An aspartate in a serine-bearing loop, flanked by charged helices, marked the site addressed on the target, a bacterial glycosyltransferase subfamily 4-like N-terminal domain-containing protein. The binder was a 115-residue nanobody. All structures and outcomes were computational predictions of the interface, not measurements.

Target sequence: MKIAHLVLSNVYAGIEQHVNELILEQQKECEVILICNAEIEDKFDSSNIVIIKNFSRKSPLGLLKLFLLIKKMNLDLIHTHGSKTSSIINSIRKLINIKHVATAHGIKKKTTPFLKADNCTWY

Starting nanobody: QVQLQESGGGLVQAGGSLRLSCAVSGITSYILDMYWYRQAPGKQRELVAIIYRRGRTDYADSAKGRFTISRDNTKNTVYLQMDNLKPEDTAVYYCNAVRYGVDYWGQGTQVTVSS

Co-folded model of the target and the binder:
Amino acid sequence: MKIAHLVLSNVYAGIEQHVNELILEQQKECEVILICNAEIEDKFDSSNIVIIKNFSRKSPLGLLKLFLLIKKMNLDLIHTHGSKTSSIINSIRKLINIKHVATAHGIKKKTTPFLKADNCTWY
Amino acid sequence: QVQLQESGGGLVQAGGSLRLSCAVSGITSYILDMYWYRQAPGKQRELVAIIYRRGRTDYADSAKGRFTISRDNTKNTVYLQMDNLKPEDTAVYYCNAVRYGVDYWGQGTQVTVSS
Repeated sequence: MKIAHLVLSNVYAGIEQHVNELILEQQKECEVILICNAEIEDKFDSSNIVIIKNFSRKSPLGLLKLFLLIKKMNLDLIHTHGSKTSSIINSIRKLINIKHVATAHGIKKKTTPFLKADNCTWY
Repeated sequence: QVQLQESGGGLVQAGGSLRLSCAVSGITSYILDMYWYRQAPGKQRELVAIIYRRGRTDYADSAKGRFTISRDNTKNTVYLQMDNLKPEDTAVYYCNAVRYGVDYWGQGTQVTVSS
């Protein structure tokens, strides 16, 4: 089973720490790939990371590059973290036919599910 | 191209110790998560230990307290120190790494623990 996590944060904080721990646990049983930006890459313990460079969600070229990257990975599942990240995958998921799990990380109290994902989790 | 080569296996009596080495080559600047697996005759390959690129470690229950994974980044070598060895530790031991979705495996080193 091949899983990717998509994290587009510019800072490493509580969400990213949680994702780090989740990846390390999953990595014992599955192939796990983290897709993140360069600013936070060195904060994660896992080495199986693909860096997104110069990504803009407002650019059709940026969305095309992300689509091609994800398609090349031949994933069974993509896990998105945060509402903006989940919306990006929802915009292309019809073209990629990959199972999508979204976690809507909120302020420390609760999160809101994303209705378009196959599964949503709350932290 | 990443290449892995294990060494340090052999025959040892129960209660003894061995240190396995995994030499890593074909890397210019990256530190990889490194795994030790083992496979006994007629059994599935099982995870023994992991060392992550930032130095955290994880162990299978069967290895905890007896085995220690470590890394020397100046030599690009990963070690498995195996203490208080038991006959059930008899297996071929493999090091493994994953880079950009590609698995790399060494050829394995035989560890035999006699009673």

Numbering ran sequentially along each chain rather than by an antibody scheme, and residues not marked as the target's belong to the binder. Initially, Asp33 in CDR1 and Arg53 and Arg54 in CDR2 engaged the target stretch from Glu41 to Ser47, while Arg56 formed salt bridges with target Glu21 and Asp45. Each design was made from the best sequence so far, termed the parent sequence.

Versus the parent sequence, p.Tyr35Gln+p.Arg53Thr+p.Gly101His was predicted to bind far worse. No reliable complex emerged. Tyr35 had hydrogen-bonded to target Gln27, and Arg53 had paired with target Glu41 while bonding to the nearby backbone. A short, neutral threonine probably could not replace that arginine, although no substitution was isolated.

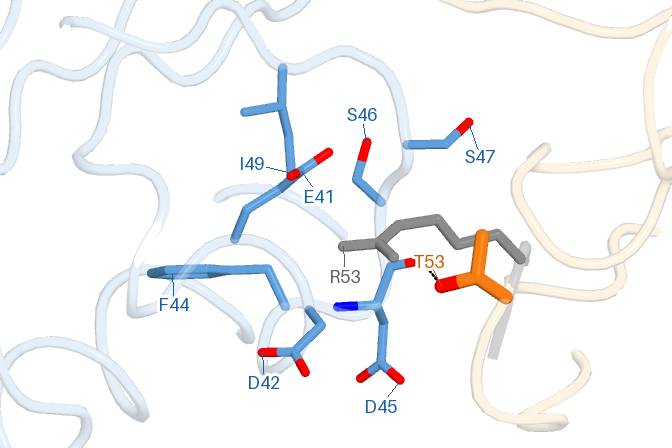
Substitution p.Arg53Thr near target Glu41, Phe44 and Ser46, with the old side chain gray, the new one orange and target residues blue. Dashes in these pictures mark polar contacts in a single prediction; the text counts only contacts that most of the models share.

Once p.Asp58Lys was made, the modelled binder gripped the target more loosely. This CDR2 position traded a salt bridge with target Lys28 for one with target Glu25, leaving like charges close together. That repulsion, and the loss of hydrogen bonds from Asp33 and Tyr35 to target Gln27, may have outweighed the new pairing in this background.

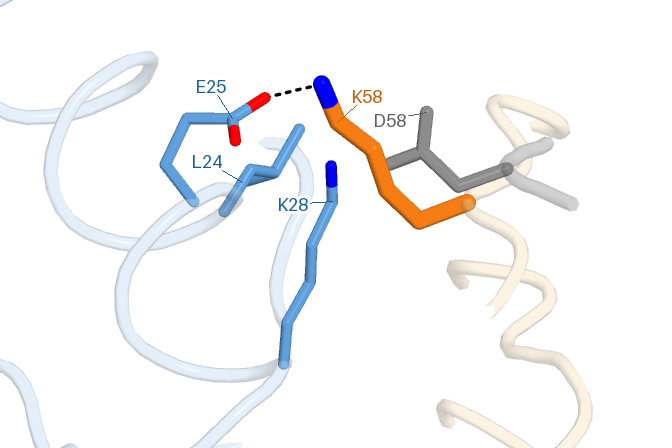
Substitution p.Asp58Lys with target Leu24, Glu25 and Lys28.

With p.Tyr52Trp+p.Arg53Phe+p.Val98Ile on the binder, predicted binding was sharply down, and its placement became uncertain. Tyr52 in CDR2 had rested against target Leu24, Gln27 and Asp45, where tryptophan may have been too bulky. Phenylalanine also lacked the charge and side-chain hydrogen-bond donors of Arg53.

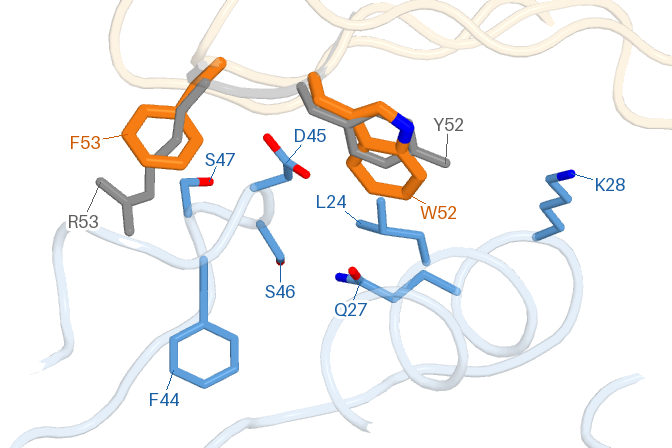
Substitutions p.Tyr52Trp+p.Arg53Phe with target Leu24, Gln27, Asp45 and Ser46.

The substitution p.Gly101Asn amounted to a predicted gain for binding. In CDR3, glycine had only grazed target Glu31 and Asn48, whereas asparagine hydrogen-bonded to target Lys2 and the backbone of target Lys72. Its amide apparently extended the interface, and Ile50 also settled against target Lys28. This design became the parent sequence.

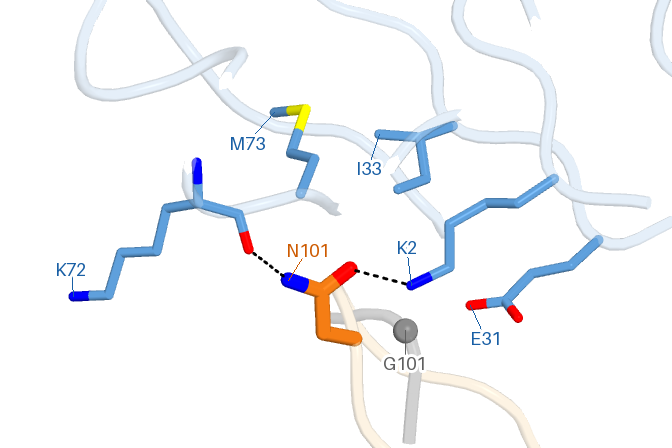
Substitution p.Gly101Asn with target Lys2, Glu31 and Lys72.

When p.Tyr100Glu was tried, computed binding dropped steeply, leaving no dependable pose. Tyr100 in CDR3 had lain against target Val50 and bonded through its backbone to target Asn48. Exchanging a ring for a charge beside valine was plausibly costly in this parent sequence.

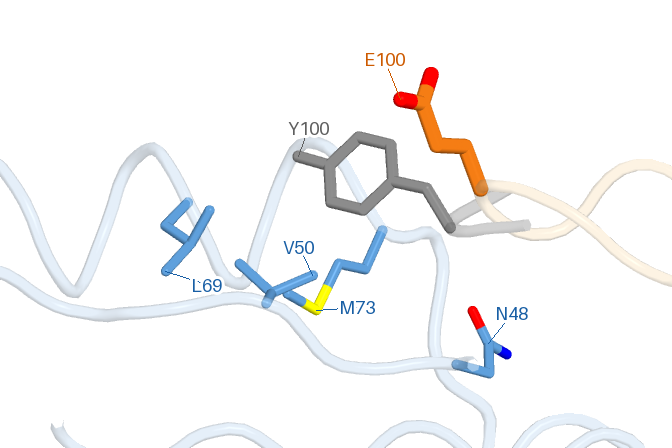
Substitution p.Tyr100Glu with target Asn48 and Val50.

Predicted binding after p.Arg53Pro+p.Arg99Tyr+p.Tyr100Ala was much weaker, and the binder could not be placed reliably. Proline lacked both the side-chain donors and the backbone NH of Arg53, while alanine removed the ring beside target Val50. Arg99 had made little contact, but the individual effects remained unresolved.

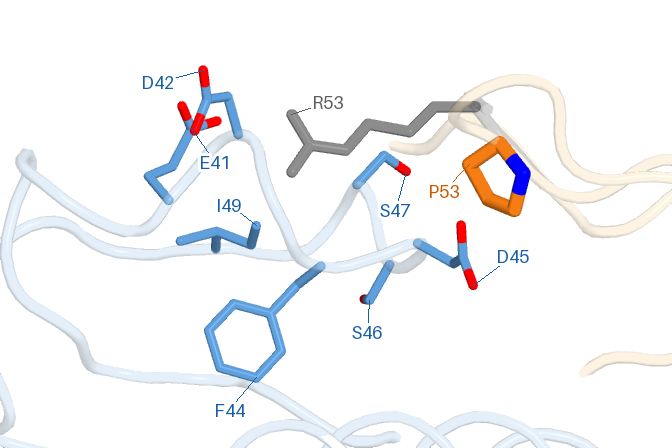
Substitution p.Arg53Pro with target Glu41, Phe44 and Asp45.

Relative to the parent sequence, p.Tyr35Leu+p.Ile50Asn+p.Arg99Ser was expected to bind worse. Position 35 lost its hydrogen bond to target Gln27, as did Asp33, and position 50 left target Lys28. New contacts, including Ser99 against target Ser47, seemingly did not make up for the looser hold on the helix.

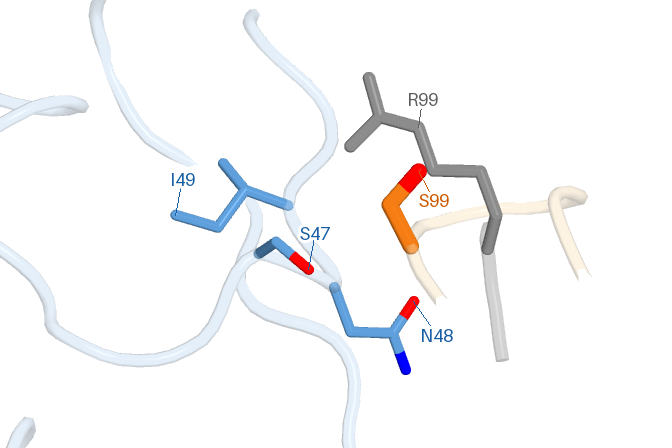
Substitution p.Arg99Ser with target Ser47, Asn48 and Ile49.

Once p.Ile31Lys was introduced into CDR1, the predicted grip was far looser. Both residues merely brushed target Ser47, so local contacts did not explain the result. The effect may have been indirect, since Ile50, Tyr52 and Asn101 each lost an interaction.

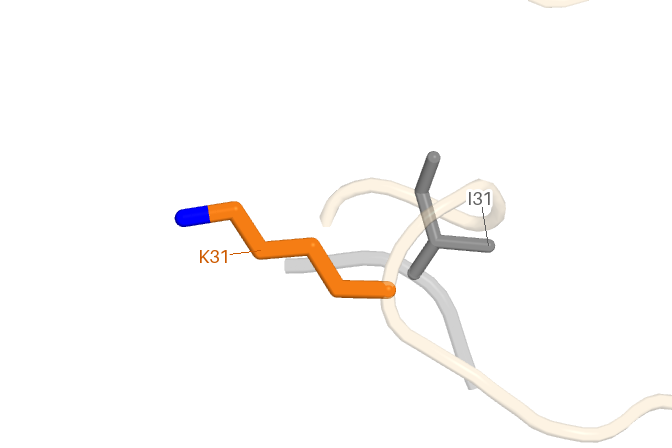
Substitution p.Ile31Lys, with no target residue near enough to draw.

With p.Asp58Lys on the binder, now alongside Asn101, computed binding fell far below that of the parent sequence. No trustworthy complex was obtained. The substitution again replaced a salt-bridge partner of target Lys28 with a like charge, presumably without enough compensation.

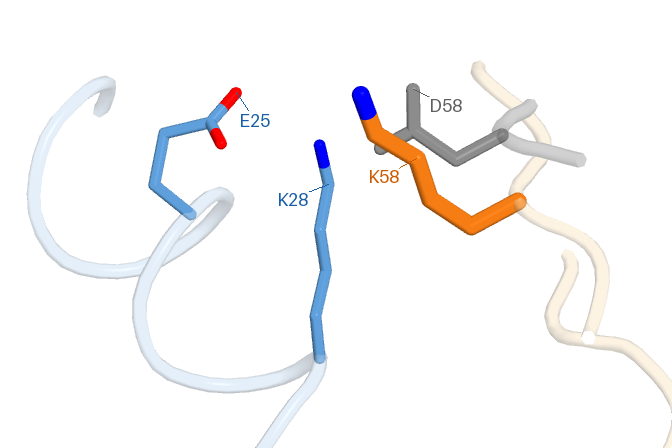
Substitution p.Asp58Lys with target Glu25 and Lys28.

The substitution p.Tyr52Phe represented a large predicted loss. The ring stayed against target Leu24 and Asp45, but the hydrogen bond to the target Leu24 backbone and the contact with target Gln27 disappeared. Asn101 also released target Lys72. The tyrosine hydroxyl therefore appeared to anchor CDR2 to the helix.

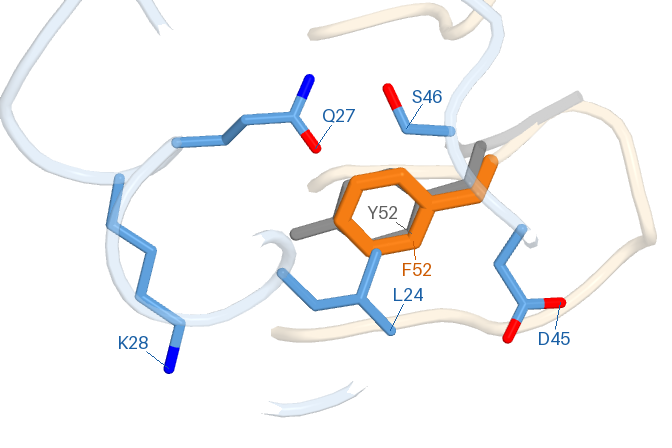
Substitution p.Tyr52Phe with target Leu24, Gln27 and Asp45.

When p.Asp33Thr was tested, modelled binding dropped severely, with no convincing arrangement of the chains. Asp33 had hydrogen-bonded to target Gln27, Ser46 and Ser47. A carboxylate can accept several such bonds at once, which neutral, branched threonine probably could not reproduce.

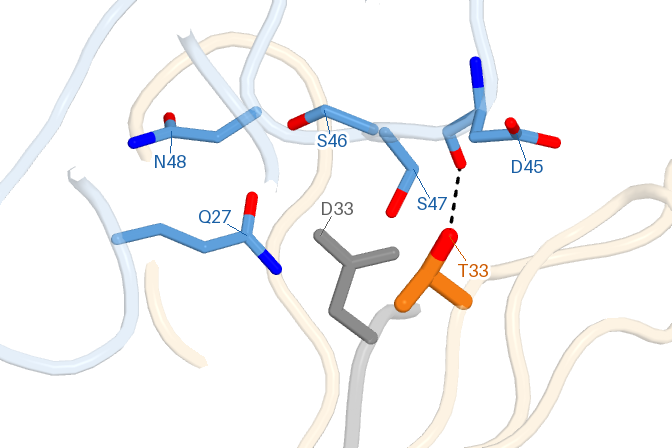
Substitution p.Asp33Thr with target Gln27, Ser46 and Ser47.

Binding after p.Thr28Ser+p.Asp33Asn+p.Asn101Gly was predicted to be far weaker, and the pose was unresolved. Thr28 had made no stable contact. The likelier causes were removal of the carboxylate facing the target serines and loss of the Asn101 bonds to target Lys2 and Lys72.

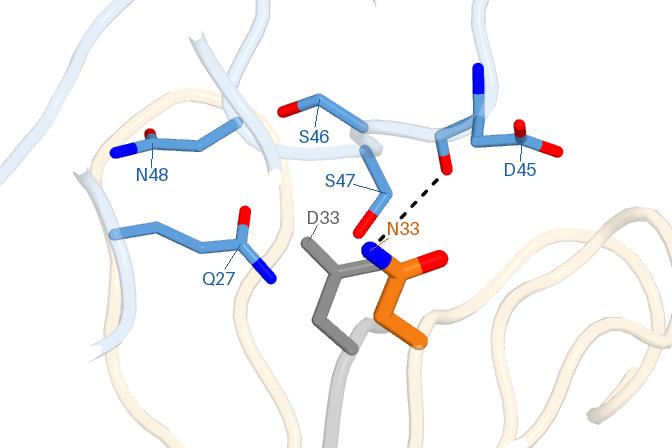
Substitution p.Asp33Asn with target Gln27, Ser46 and Ser47.

Versus the parent sequence, p.Asp58Lys+p.Tyr100Glu+p.Asp103Gln was predicted to bind better. Lys58 formed a salt bridge with target Glu25 and lay along target Leu24 and Lys28. Glu100 gave up target Val50 but made a main-chain hydrogen bond with target Ser47. In CDR3, Gln103 bonded to target Glu31, an acid that the former aspartate had not engaged and might have repelled. Tyr52 replaced Asp33 and Tyr35 as the hydrogen-bond partner of target Gln27.

The substitutions at 58 and 100 had each been unfavorable alone, so their effects evidently depended on context. Gln103 was not tested separately and could not be given sole credit. All three were carried forward.

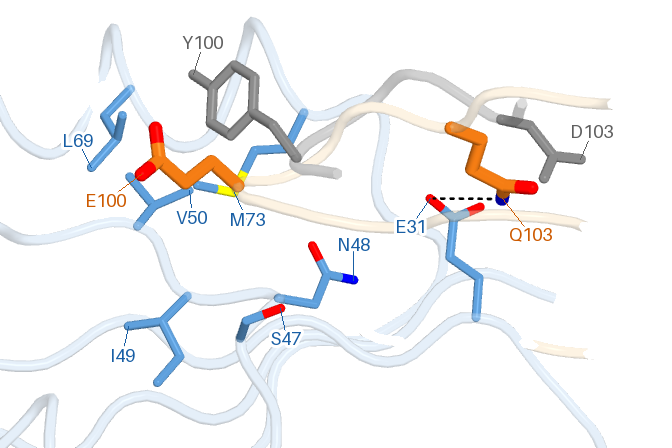
Substitutions p.Tyr100Glu+p.Asp103Gln with target Glu31, Ser47, Asn48 and Val50.

Once p.Tyr52Met was made, the computed grip loosened greatly, and no credible pose remained. Tyr52 had covered target Leu24, Asp45 and Ser46 while hydrogen-bonding to target Gln27. Flexible methionine offered neither ring nor hydroxyl, consistent with the phenylalanine result.

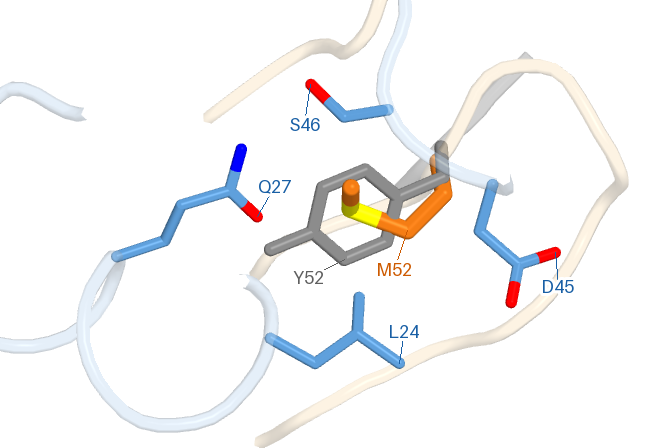
Substitution p.Tyr52Met with target Leu24, Gln27, Asp45 and Ser46.

With p.Val98Lys in CDR3, predicted binding was up. Valine had contacted target Asn48 and bonded through its backbone to target Ser47, whereas lysine lay against target Glu31. Charge complementarity may have helped, although no salt bridge was seen. Asn101 gained contact with target Met73, while backbone bonds from Glu100 and Asn101 to the target loop were lost. This design became the parent sequence.

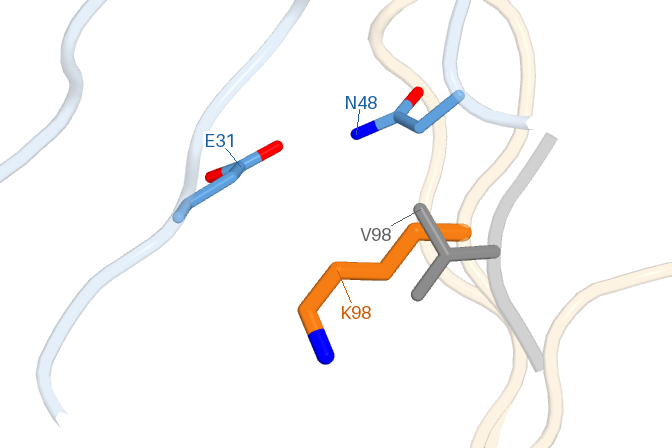
Substitution p.Val98Lys with target Glu31 and Asn48.

The substitution p.Ile50Val registered as a large loss in modelled binding. Isoleucine in CDR2 had pressed against target Gln27, but valine, one carbon smaller, kept no stable contact. Side-chain reach appeared to matter here.

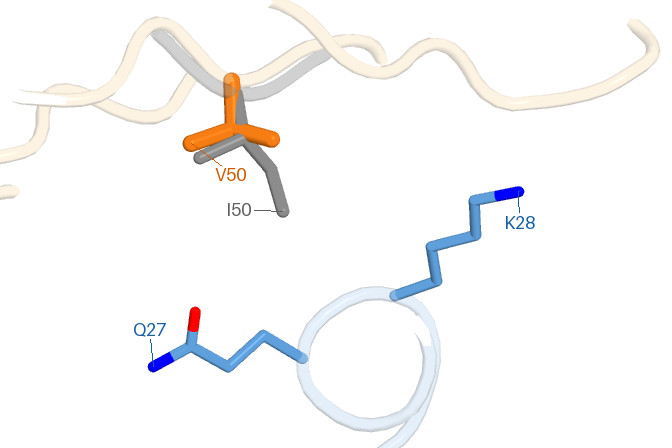
Substitution p.Ile50Val with target Gln27 and Lys28.

When p.Asp33Ser was tried, predicted binding fell sharply. Serine bonded to the backbone of target Asp45 and Ser47, but lost the packing and side-chain hydrogen bonds with target Ser46 and Ser47. Lys58 also approached the like charge of target Lys28. Gains elsewhere, including a bond from Tyr30 to target Glu41, apparently did not replace the carboxylate network.

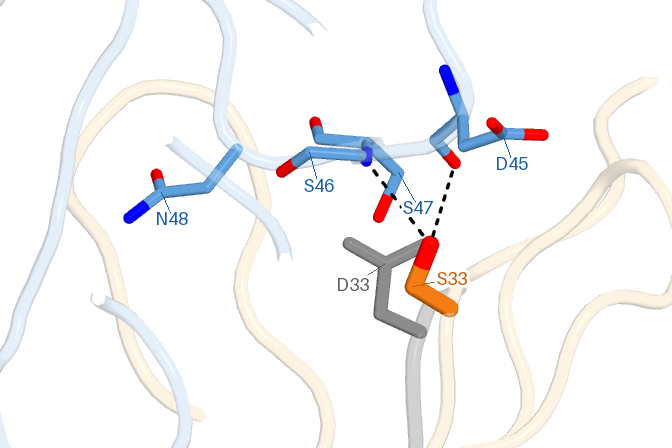
Substitution p.Asp33Ser with target Asp45, Ser46 and Ser47.

Computed binding after p.Tyr35Phe was about the same. Either ring at this CDR1 position only skimmed target Gln27, suggesting that the hydroxyl was dispensable once its earlier hydrogen bond had gone. The parent sequence was retained.

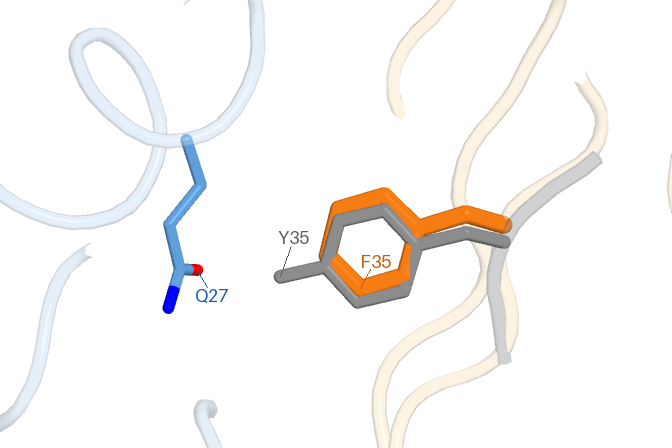
Substitution p.Tyr35Phe with target Gln27.

The best design overall was p.Asp58Lys+p.Val98Lys+p.Tyr100Glu+p.Gly101Asn+p.Asp103Gln. It was predicted to bind far better than the starting nanobody, with a confidently modelled interface.

Final sequence: QVQLQESGGGLVQAGGSLRLSCAVSGITSYILDMYWYRQAPGKQRELVAIIYRRGRTKYADSAKGRFTISRDNTKNTVYLQMDNLKPEDTAVYYCNAKRENVQYWGQGTQVTVSS

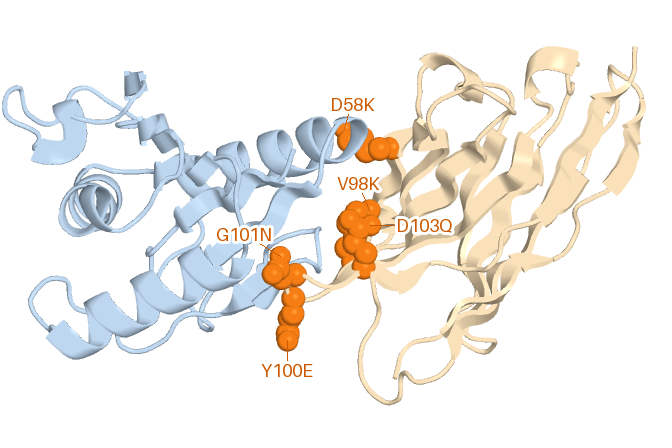
The final complex, with the target pale blue, the binder pale orange and side chains differing from the start as orange spheres.

Taken together, the predictions favored a polar core on the target loop, with a carboxylate at 33 for target Ser46 and Ser47. Arginines at 53, 54 and 56 served the neighboring target acids and backbone, although Arg53 was changed only in combinations and the others never. Against the target helix bearing Leu24 and Gln27, the preferred residues were tyrosine at 52, hydroxyl included, and isoleucine at 50. In CDR3, the predictions favored an amide at 101 for target Lys2 and lysine at 98 beside target Glu31. Lys58, Glu100 and Gln103 were favored as a set, and position 35 tolerated phenylalanine in the final background. The changes to avoid were replacing Asp33 or Tyr52, shortening Ile50, placing lysine at 31, and introducing Lys58 or Glu100 alone.